Review of a nanobody against a bacterial RNA-binding protein

The binder covers a mixed patch on a bacterial RNA-binding protein, built from strand and loop residues. Part of the patch is greasy and part is polar, with acidic and basic side chains close together. All structures and all binding outcomes here are computed; nothing has been measured at the bench.

Target sequence: MRDVPIDGEMIRLGQFLKLADLIDTGGEAKWRIGAGEVRVNGEVEDRRGRQLFPGDVVSLGDAAARVA

Starting nanobody sequence: QVQLVESGGGLVQAGGTLKLSCAASGSIFSIVAMAWYRQAPGKQRELVASINFFGNRNYADSVKGRFTISKDNAENTLYLRMNSLKPEDTAVYYCKALVFESGDFVDYWGQGTQVTVSS

Modelled complex:
Amino acid sequence: MRDVPIDGEMIRLGQFLKLADLIDTGGEAKWRIGAGEVRVNGEVEDRRGRQLFPGDVVSLGDAAARVA
Amino acid sequence: QVQLVESGGGLVQAGGTLKLSCAASGSIFSIVAMAWYRQAPGKQRELVASINFFGNRNYADSVKGRFTISKDNAENTLYLRMNSLKPEDTAVYYCKALVFESGDFVDYWGQGTQVTVSS
């Protein structure tokens, strides 16, 4: 699992998925989150605007990244 | 392997306070997040509060302002301080550790501790 640095103290889930290369486009983020495929700290998250902070772990299928 | 042991549950009157503890042992350096869950009879288990590796905390809307999650890294113990308890907080409370090892996430759960809030 890789640490992905962010600019500042917070990033929204949809933005982080693209930043971490877990998805290619914003449209993919919306679809994947809506399908229940994305987890934050092990819990399914259905809000694209979920705020993430350093230490939070995001997973999609077998891929994962930690906000740093 | 991570082992989790909860304590501190009990019977309390509405408006009261309880502090739950969860002692973690074993492969604790692989823990990436810890959380408290609860399950009331006939309901699905729900997240109450979580704390990530860097100490950032998250709470369910139903407990914000009343419950506080914290972790003592020296004692490897997770806490849940529950203030202003209501009968709807009655549930078995579970400690969970999210572990990342060998490319996989694994959940480890404690046995649970009963919290009963009487009116």

Residues are numbered sequentially along each chain, not by an antibody scheme. The target's strands contribute G55, D56, V57, A64 and R66 to the patch, and its loops contribute M1, N41, G42, E43, R47, R50, F53 and P54. In the starting binder, CDR1 sets V32 against target V57 and A33 against N41. In CDR2, N52 hydrogen-bonds to D56 and to the backbone of P54 and also touches G55, F54 covers P54 and G55, and N56 meets F53. In CDR3, L98 lies over N41 and G42, F100 reaches M1, and F105 sits among M1, V57, S59 and A64. Framework residue Y37 hydrogen-bonds to E43. Each trial below is compared with the working design, meaning the best design so far.

Trial 1 makes two CDR2 replacements, F54->S + N58->S. The likely effect, by prediction, is that binding gets neither clearly stronger nor weaker, so the working design stays as it is. F54 covers target P54 and G55, while S54 only grazes them. N58 starts with a faint touch on R50, and S58 has no steady contact. Serine is small and polar, so the lost cover probably matters less here than its area suggests.

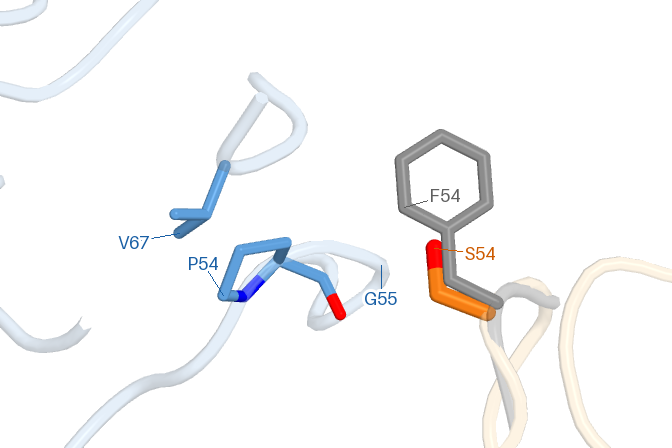
Binder replacement F54->S beside target residues P54, G55 and V67, with the old side chain in gray, the new one in orange and the target in blue. These views use one predicted model apiece and draw its polar contacts as dashes; the discussion ignores those that don't recur across predictions.

Trial 2 pairs F53->K in CDR2 with K96->F in CDR3. The variant's predicted grip on the target is far looser than before, and the working design is kept. F53 lightly meets target G55 and R66, and K96 sits near N41 and E43. The model cannot place the variant reliably, so its new contacts are unknown. One plausible reason is charge: the pair sets a lysine near basic R66 and removes one near acidic E43.

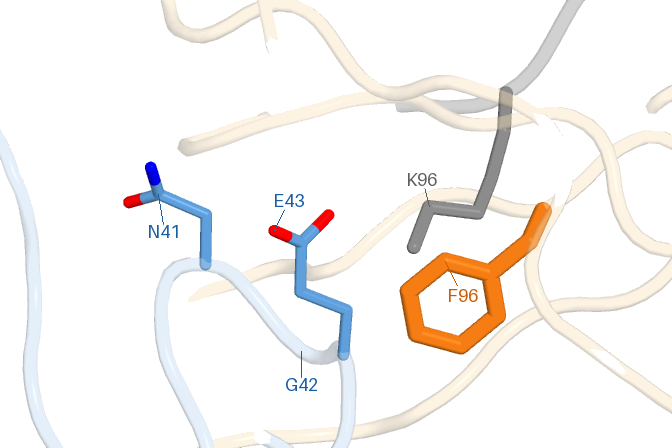
Binder replacement K96->F beside target residues N41, G42 and E43.

Trial 3 replaces three residues, V32->Q + A33->G in CDR1 and L98->Q in CDR3. Under this trio, predicted binding to the target is worse, and the working design does not change. V32 rests on target V57, A33 on N41, and L98 on N41 and G42. No trustworthy placement emerges for the three new residues. Glutamine is more polar than valine or leucine, which probably costs greasy cover, though the trio cannot be separated.

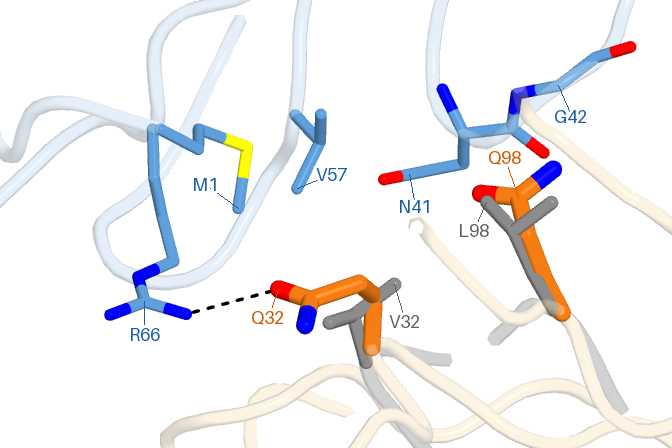
Binder replacements V32->Q and L98->Q beside target residues M1, N41, G42, V57 and R66.

Trial 4 combines N52->G in CDR2 with L98->R + F105->P in CDR3. With these installed, the binder is predicted to prove a far inferior one, so nothing is carried forward. N52 holds D56 and the backbone of P54 by hydrogen bonds, L98 covers N41 and G42, and F105 fills the area around M1, V57, S59 and A64. The variant's pose is too uncertain to read. Glycine has no side chain with which to replace N52's hydrogen bonds, a likely part of the loss.

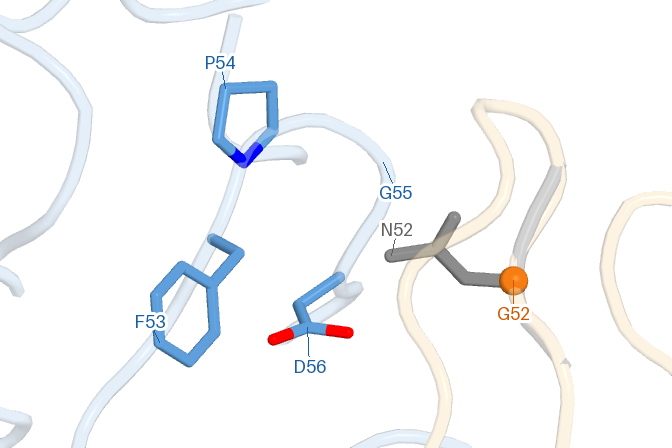
Binder replacement N52->G, laid onto the earlier design's pose, beside target residues F53, P54, G55 and D56.

Trial 5 returns to the same three positions with N52->K + L98->Y + F105->V. The likely effect is that binding gets much weaker, according to the prediction, and the working design stands. The contacts at stake are those of trial 4: polar ones from N52, and broad nonpolar ones from L98 and F105. Again the model gives no dependable arrangement. Valine is greasy but much smaller than phenylalanine, so it probably leaves part of the surface around M1 and V57 uncovered.

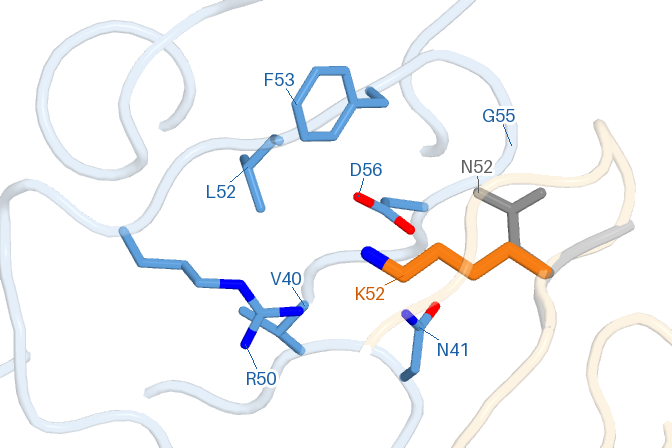
Binder replacement N52->K, laid onto the earlier design's pose, beside target residues V40, N41, R50, L52, F53, G55 and D56.

Trial 6 pairs F29->S in CDR1 with N56->Y in CDR2. The variant's predicted grip on the target is tighter than before, and both replacements enter the working design. Residue 29 has no steady target contact in either form. N56 meets only F53, whereas Y56 covers F53 and P54; elsewhere, F105 lets go of S59. An aromatic ring suits this nonpolar pair, which may explain the gain, but F29->S could also contribute.

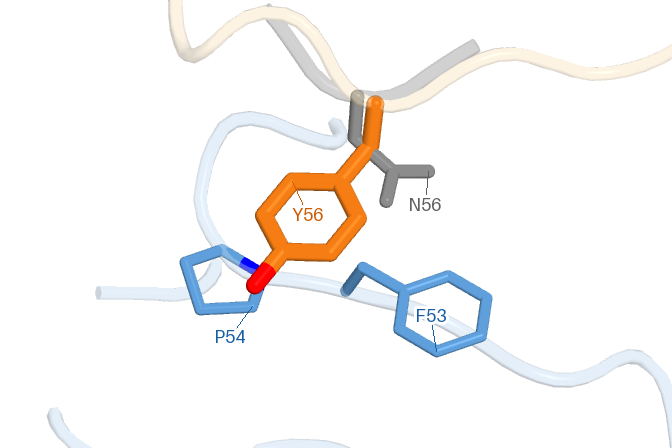
Binder replacement N56->Y beside target residues F53 and P54.

Trial 7 replaces N52->Y + F54->S in CDR2 and F100->D in CDR3. Under this trio, predicted binding is worse, and the working design keeps N52, F54 and F100. The binder settles in a different place: Y52 now lies against E28, W31 and R32, S54 against D24, and D100 has no steady contact where F100 had met M1. Tyrosine is much bulkier than asparagine, so it may not fit the original spot, though any of the three could drive the shift.

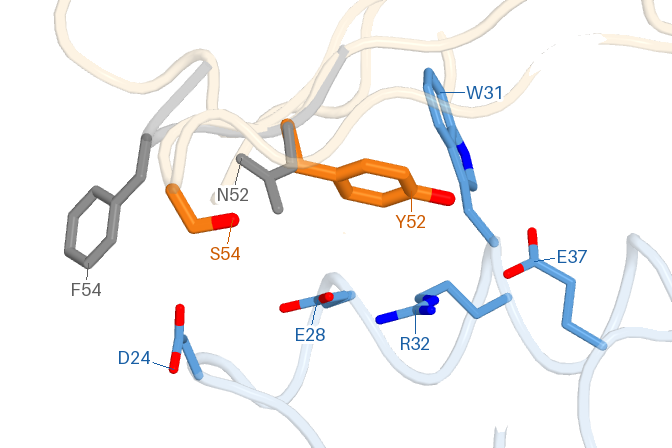
Binder replacements N52->Y and F54->S, with the old binder laid onto the new pose, beside target residues D24, E28, W31, R32 and E37.

Trial 8 spreads three replacements across the loops, V32->I + Y56->F + F105->H. With them installed, the binder is predicted to prove far inferior, and the working design is unchanged. V32 rests on V57, Y56 on F53 and P54, and F105 on M1, V57 and A64. None of the new contacts can be read with confidence. V32->I and Y56->F are mild changes, while histidine is more polar than phenylalanine and probably suits the greasy surface under residue 105 less well.

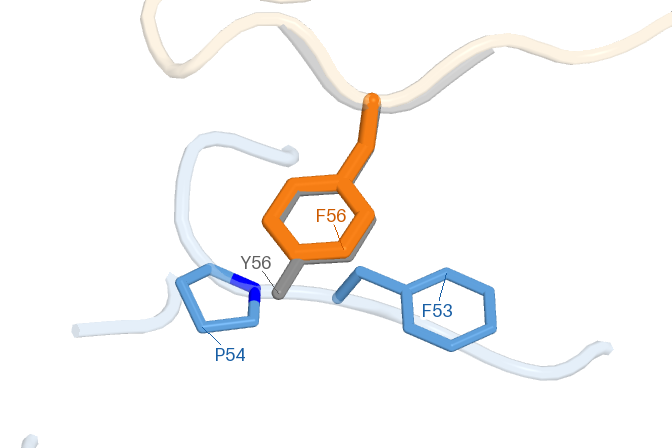
Binder replacement Y56->F beside target residues F53 and P54.

Trial 9 tests F54->Y + Y56->R in CDR2 and F100->L in CDR3. The likely effect is that binding gets weaker, by prediction, so the working design is retained. F54 covers P54 and G55, Y56 covers F53 and P54, and F100 touches M1. The variant's position on the target is left unresolved. Arginine swaps an aromatic ring for a charge beside nonpolar F53 and P54, a reasonable though unproven source of trouble.

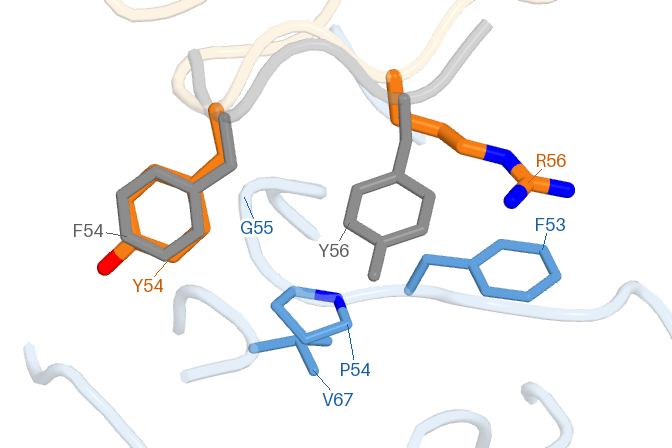
Binder replacements F54->Y and Y56->R beside target residues F53, P54, G55 and V67.

Trial 10 changes only CDR3, with L98->P + F100->M + F105->T. The variant's predicted grip is far looser than before, and none of the three is kept. Together the original residues cover N41, G42, M1, V57 and A64. No clear picture of the replacements' contacts is available. Threonine is smaller and more polar than phenylalanine, so it likely gives up nonpolar cover at position 105, but the separate shares are unknown.

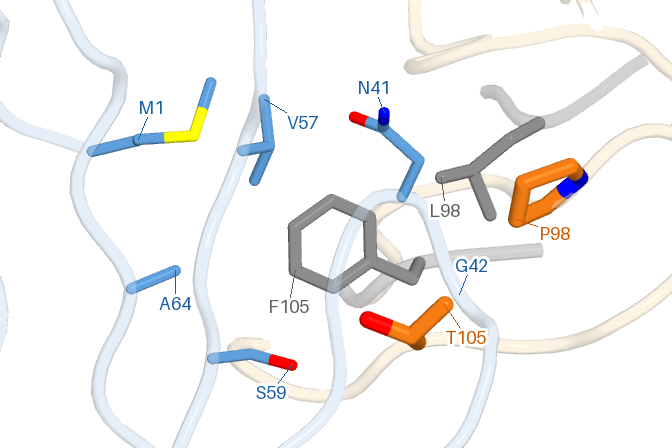
Binder replacements L98->P and F105->T beside target residues M1, N41, G42, V57, S59 and A64.

Trial 11 joins Y56->F in CDR2 with L98->E + F100->Y in CDR3. Under these replacements, predicted binding is far worse, and the working design holds. Y56 sits on F53 and P54, L98 on N41 and G42, and F100 on M1. The model offers no firm pose for the variant. Glutamate brings a negative charge close to acidic E43, so repulsion may contribute.

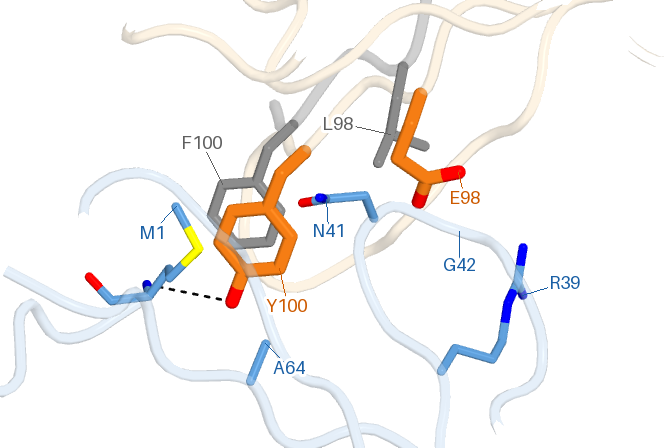
Binder replacements L98->E and F100->Y beside target residues M1, R39, N41, G42 and A64.

Trial 12 combines A33->V in CDR1, Y56->F in CDR2 and L98->A in CDR3. With the three installed, the binder is predicted to prove inferior, and the working design carries on without them. This time the contacts are readable. V33 still meets N41, F56 keeps F53 but loses P54, and A98 has no steady contact. F100 gains A64, while F105 gives up A64 for N41 and G42. Alanine is probably too short to do leucine's work, though the trio hides its exact cost.

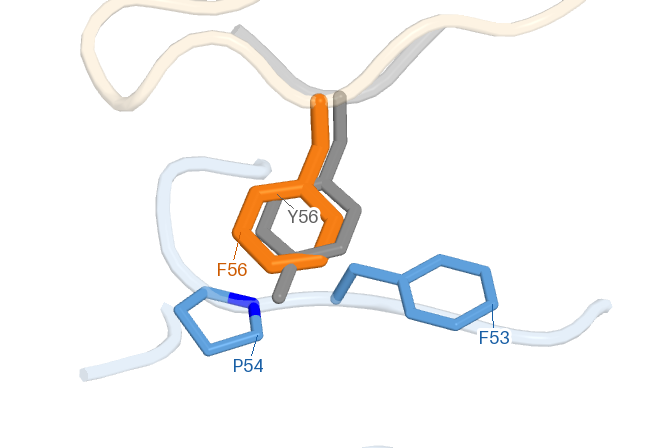
Binder replacement Y56->F beside target residues F53 and P54.

Trial 13 pairs V32->H in CDR1 with F54->M in CDR2. The likely effect is that binding gets much weaker, by prediction, and the working design stays. V32 lies against V57, and F54 against P54 and G55. How the new pair would sit is not established. Histidine is more polar than valine, a likely mismatch with V57, but methionine may share the blame.

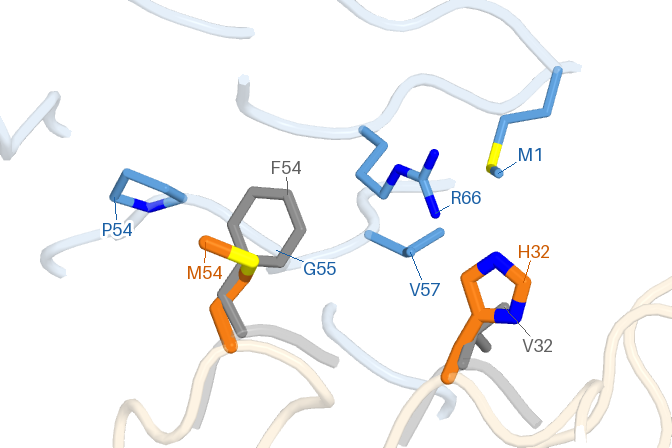
Binder replacements V32->H and F54->M beside target residues M1, P54, G55, V57 and R66.

Trial 14 makes two CDR2 replacements, N52->V + F54->I. The variant's predicted grip is far looser than before, so neither is carried forward. N52 supplies hydrogen bonds to D56 and the backbone of P54, and F54 covers P54 and G55. The new contacts cannot be trusted. Valine's side chain cannot form hydrogen bonds, which probably hurts here, although F54->I is not tested alone.

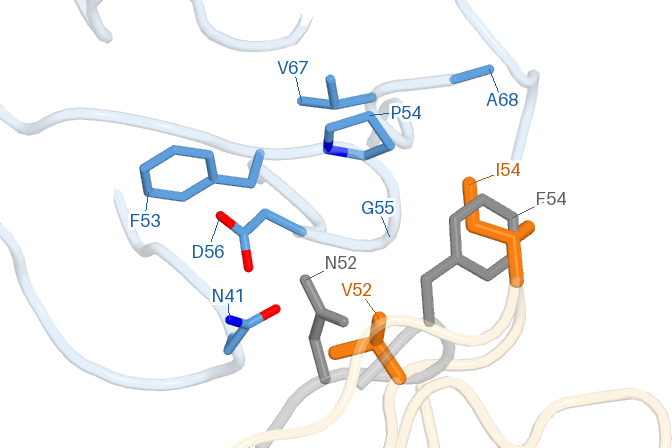
Binder replacements N52->V and F54->I beside target residues N41, F53, P54, G55, D56, V67 and A68.

Trial 15 makes another CDR2 pair, F54->L + R57->P. Under it, predicted binding to the target is far better, and L54 and P57 join the working design. L54 keeps the contacts with P54 and G55, and neighboring F53 now reaches G55 and R66 firmly. Residue 57 has no steady target contact before or after. Leucine is smaller than phenylalanine but still greasy, so it may suit this spot; the contacts do not account for the size of the gain or divide the credit.

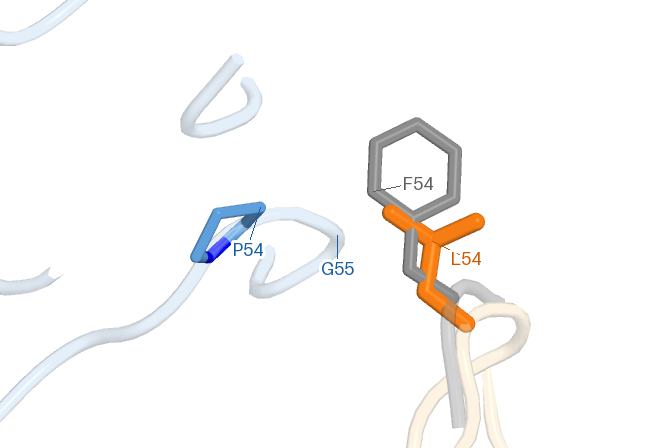
Binder replacement F54->L beside target residues P54 and G55.

Trial 16 replaces S30->G in CDR1, F53->A in CDR2 and V106->Y in CDR3. With these installed, the binder is predicted to prove superior, and all three enter the working design. F53 touches G55 and R66, but A53 has no steady contact. Residues 30 and 106 have none in either form. The contacts therefore do not explain the gain. They suggest only that a large ring at position 53 is dispensable in this setting.

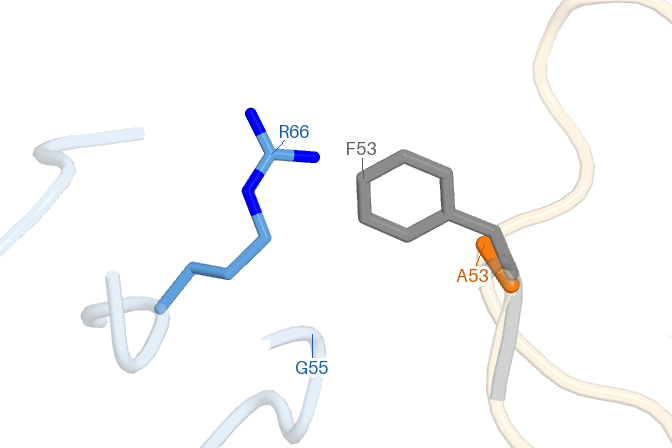
Binder replacement F53->A beside target residues G55 and R66.

Trial 17 pairs Y56->N in CDR2 with F105->W in CDR3. The likely effect is that binding gets much weaker, according to the prediction, and the working design keeps Y56 and F105. N56 retains F53 and hydrogen-bonds to the backbone of P54, so that side is not stripped bare. W105 keeps V57 and gains S59 but loses M1 and A64. Tryptophan is larger than phenylalanine and may fit this surface poorly.

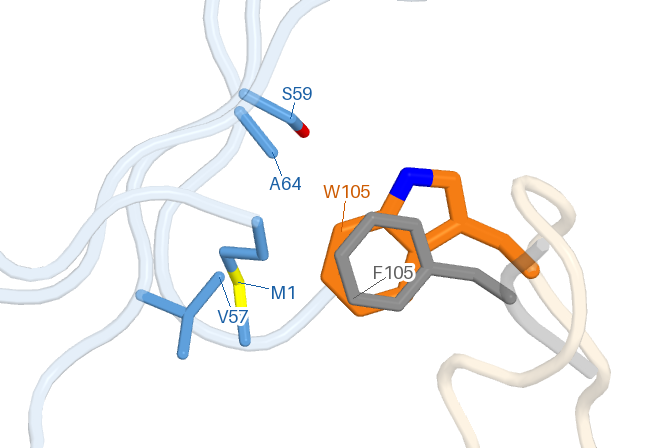
Binder replacement F105->W beside target residues M1, V57, S59 and A64.

Trial 18 puts two tyrosines into CDR2, N52->Y + N58->Y. The variant's predicted grip is far looser than before, and both asparagines remain. N52 makes its hydrogen bonds to D56 and the backbone of P54, and N58 now lies against R50. The tyrosines' own contacts stay unclear. Both are much bulkier than asparagine, so crowding is a fair guess.

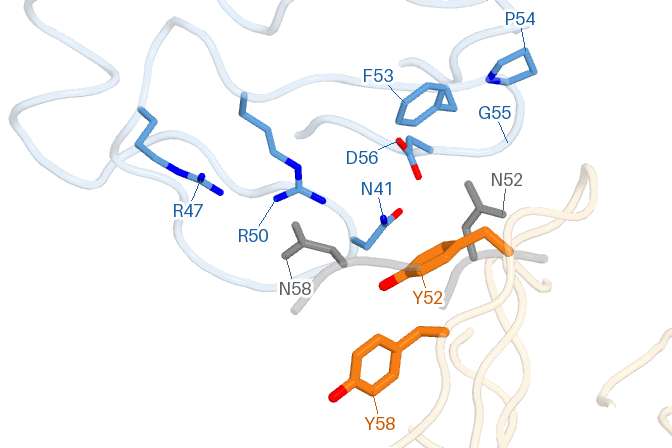
Binder replacements N52->Y and N58->Y beside target residues N41, R47, R50, F53, P54, G55 and D56.

Trial 19 pairs A33->H in CDR1 with K96->Y in CDR3. Under this pair, predicted binding is far worse, and the working design is unchanged. A33 rests on N41, and K96 forms a salt bridge with E43. The variant yields no reliable pose. Tyrosine lacks lysine's positive charge, so losing that salt bridge is a likely cost, with the larger residue at position 33 a possible second one.

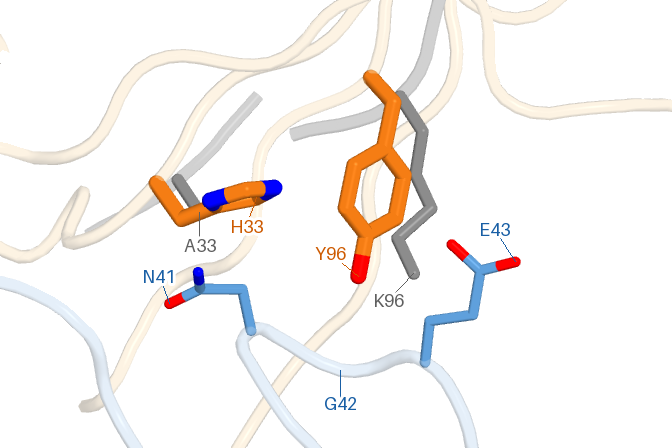
Binder replacements A33->H and K96->Y beside target residues N41, G42 and E43.

The overall best is the design from trial 16, predicted to bind far better than the start. It carries F29->S, S30->G, F53->A, F54->L, N56->Y, R57->P and V106->Y.

Final nanobody sequence: QVQLVESGGGLVQAGGTLKLSCAASGSISGIVAMAWYRQAPGKQRELVASINALGYPNYADSVKGRFTISKDNAENTLYLRMNSLKPEDTAVYYCKALVFESGDFYDYWGQGTQVTVSS

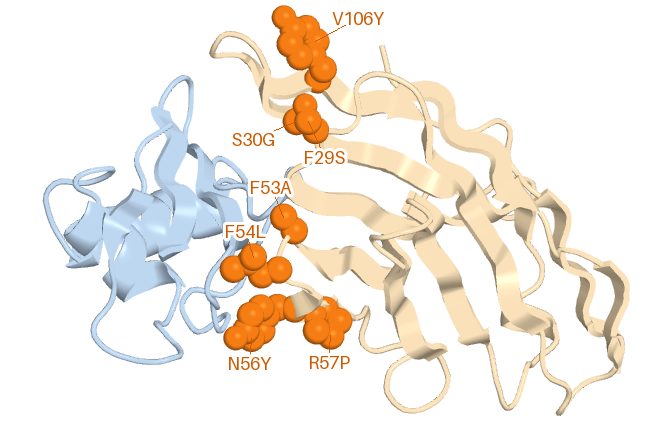
The whole final complex, with the target in pale blue, the binder in pale orange and the side chains that differ from the start as orange spheres.

For this target, the predictions favor a binder that matches each part of the patch in kind. At position 52, asparagine serves D56 and the backbone of P54, and every variant lacking it is predicted to be worse. At position 105, phenylalanine covers M1, V57 and A64; smaller, more polar and larger substitutes all sit in losing combinations. V32 against V57, A33 against N41, L98 at N41 and F100 at M1 are likewise best left alone, though none is tested singly. Lysine at 96 suits acidic E43, and both trials that replace it with an aromatic residue fare far worse.

Position 56 favors tyrosine over F53 and P54, while phenylalanine, arginine and asparagine appear only in weaker variants. Position 54 favors leucine, with its benefit still tied to P57. Serine there is neutral in one pairing, so greasy cover at 54 helps less certainly than at 105. Position 53 tolerates alanine, and lysine near R66 looks unwise. At position 58, asparagine against R50 is a sensible default: serine is neutral in its one trial, and tyrosine appears only in a much weaker pair. Above all, the predictions warn against trading away the hydrogen bonds of N52, the charge of K96 or the broad ring of F105. Because the replacements come in groups, testing them singly is the natural next step.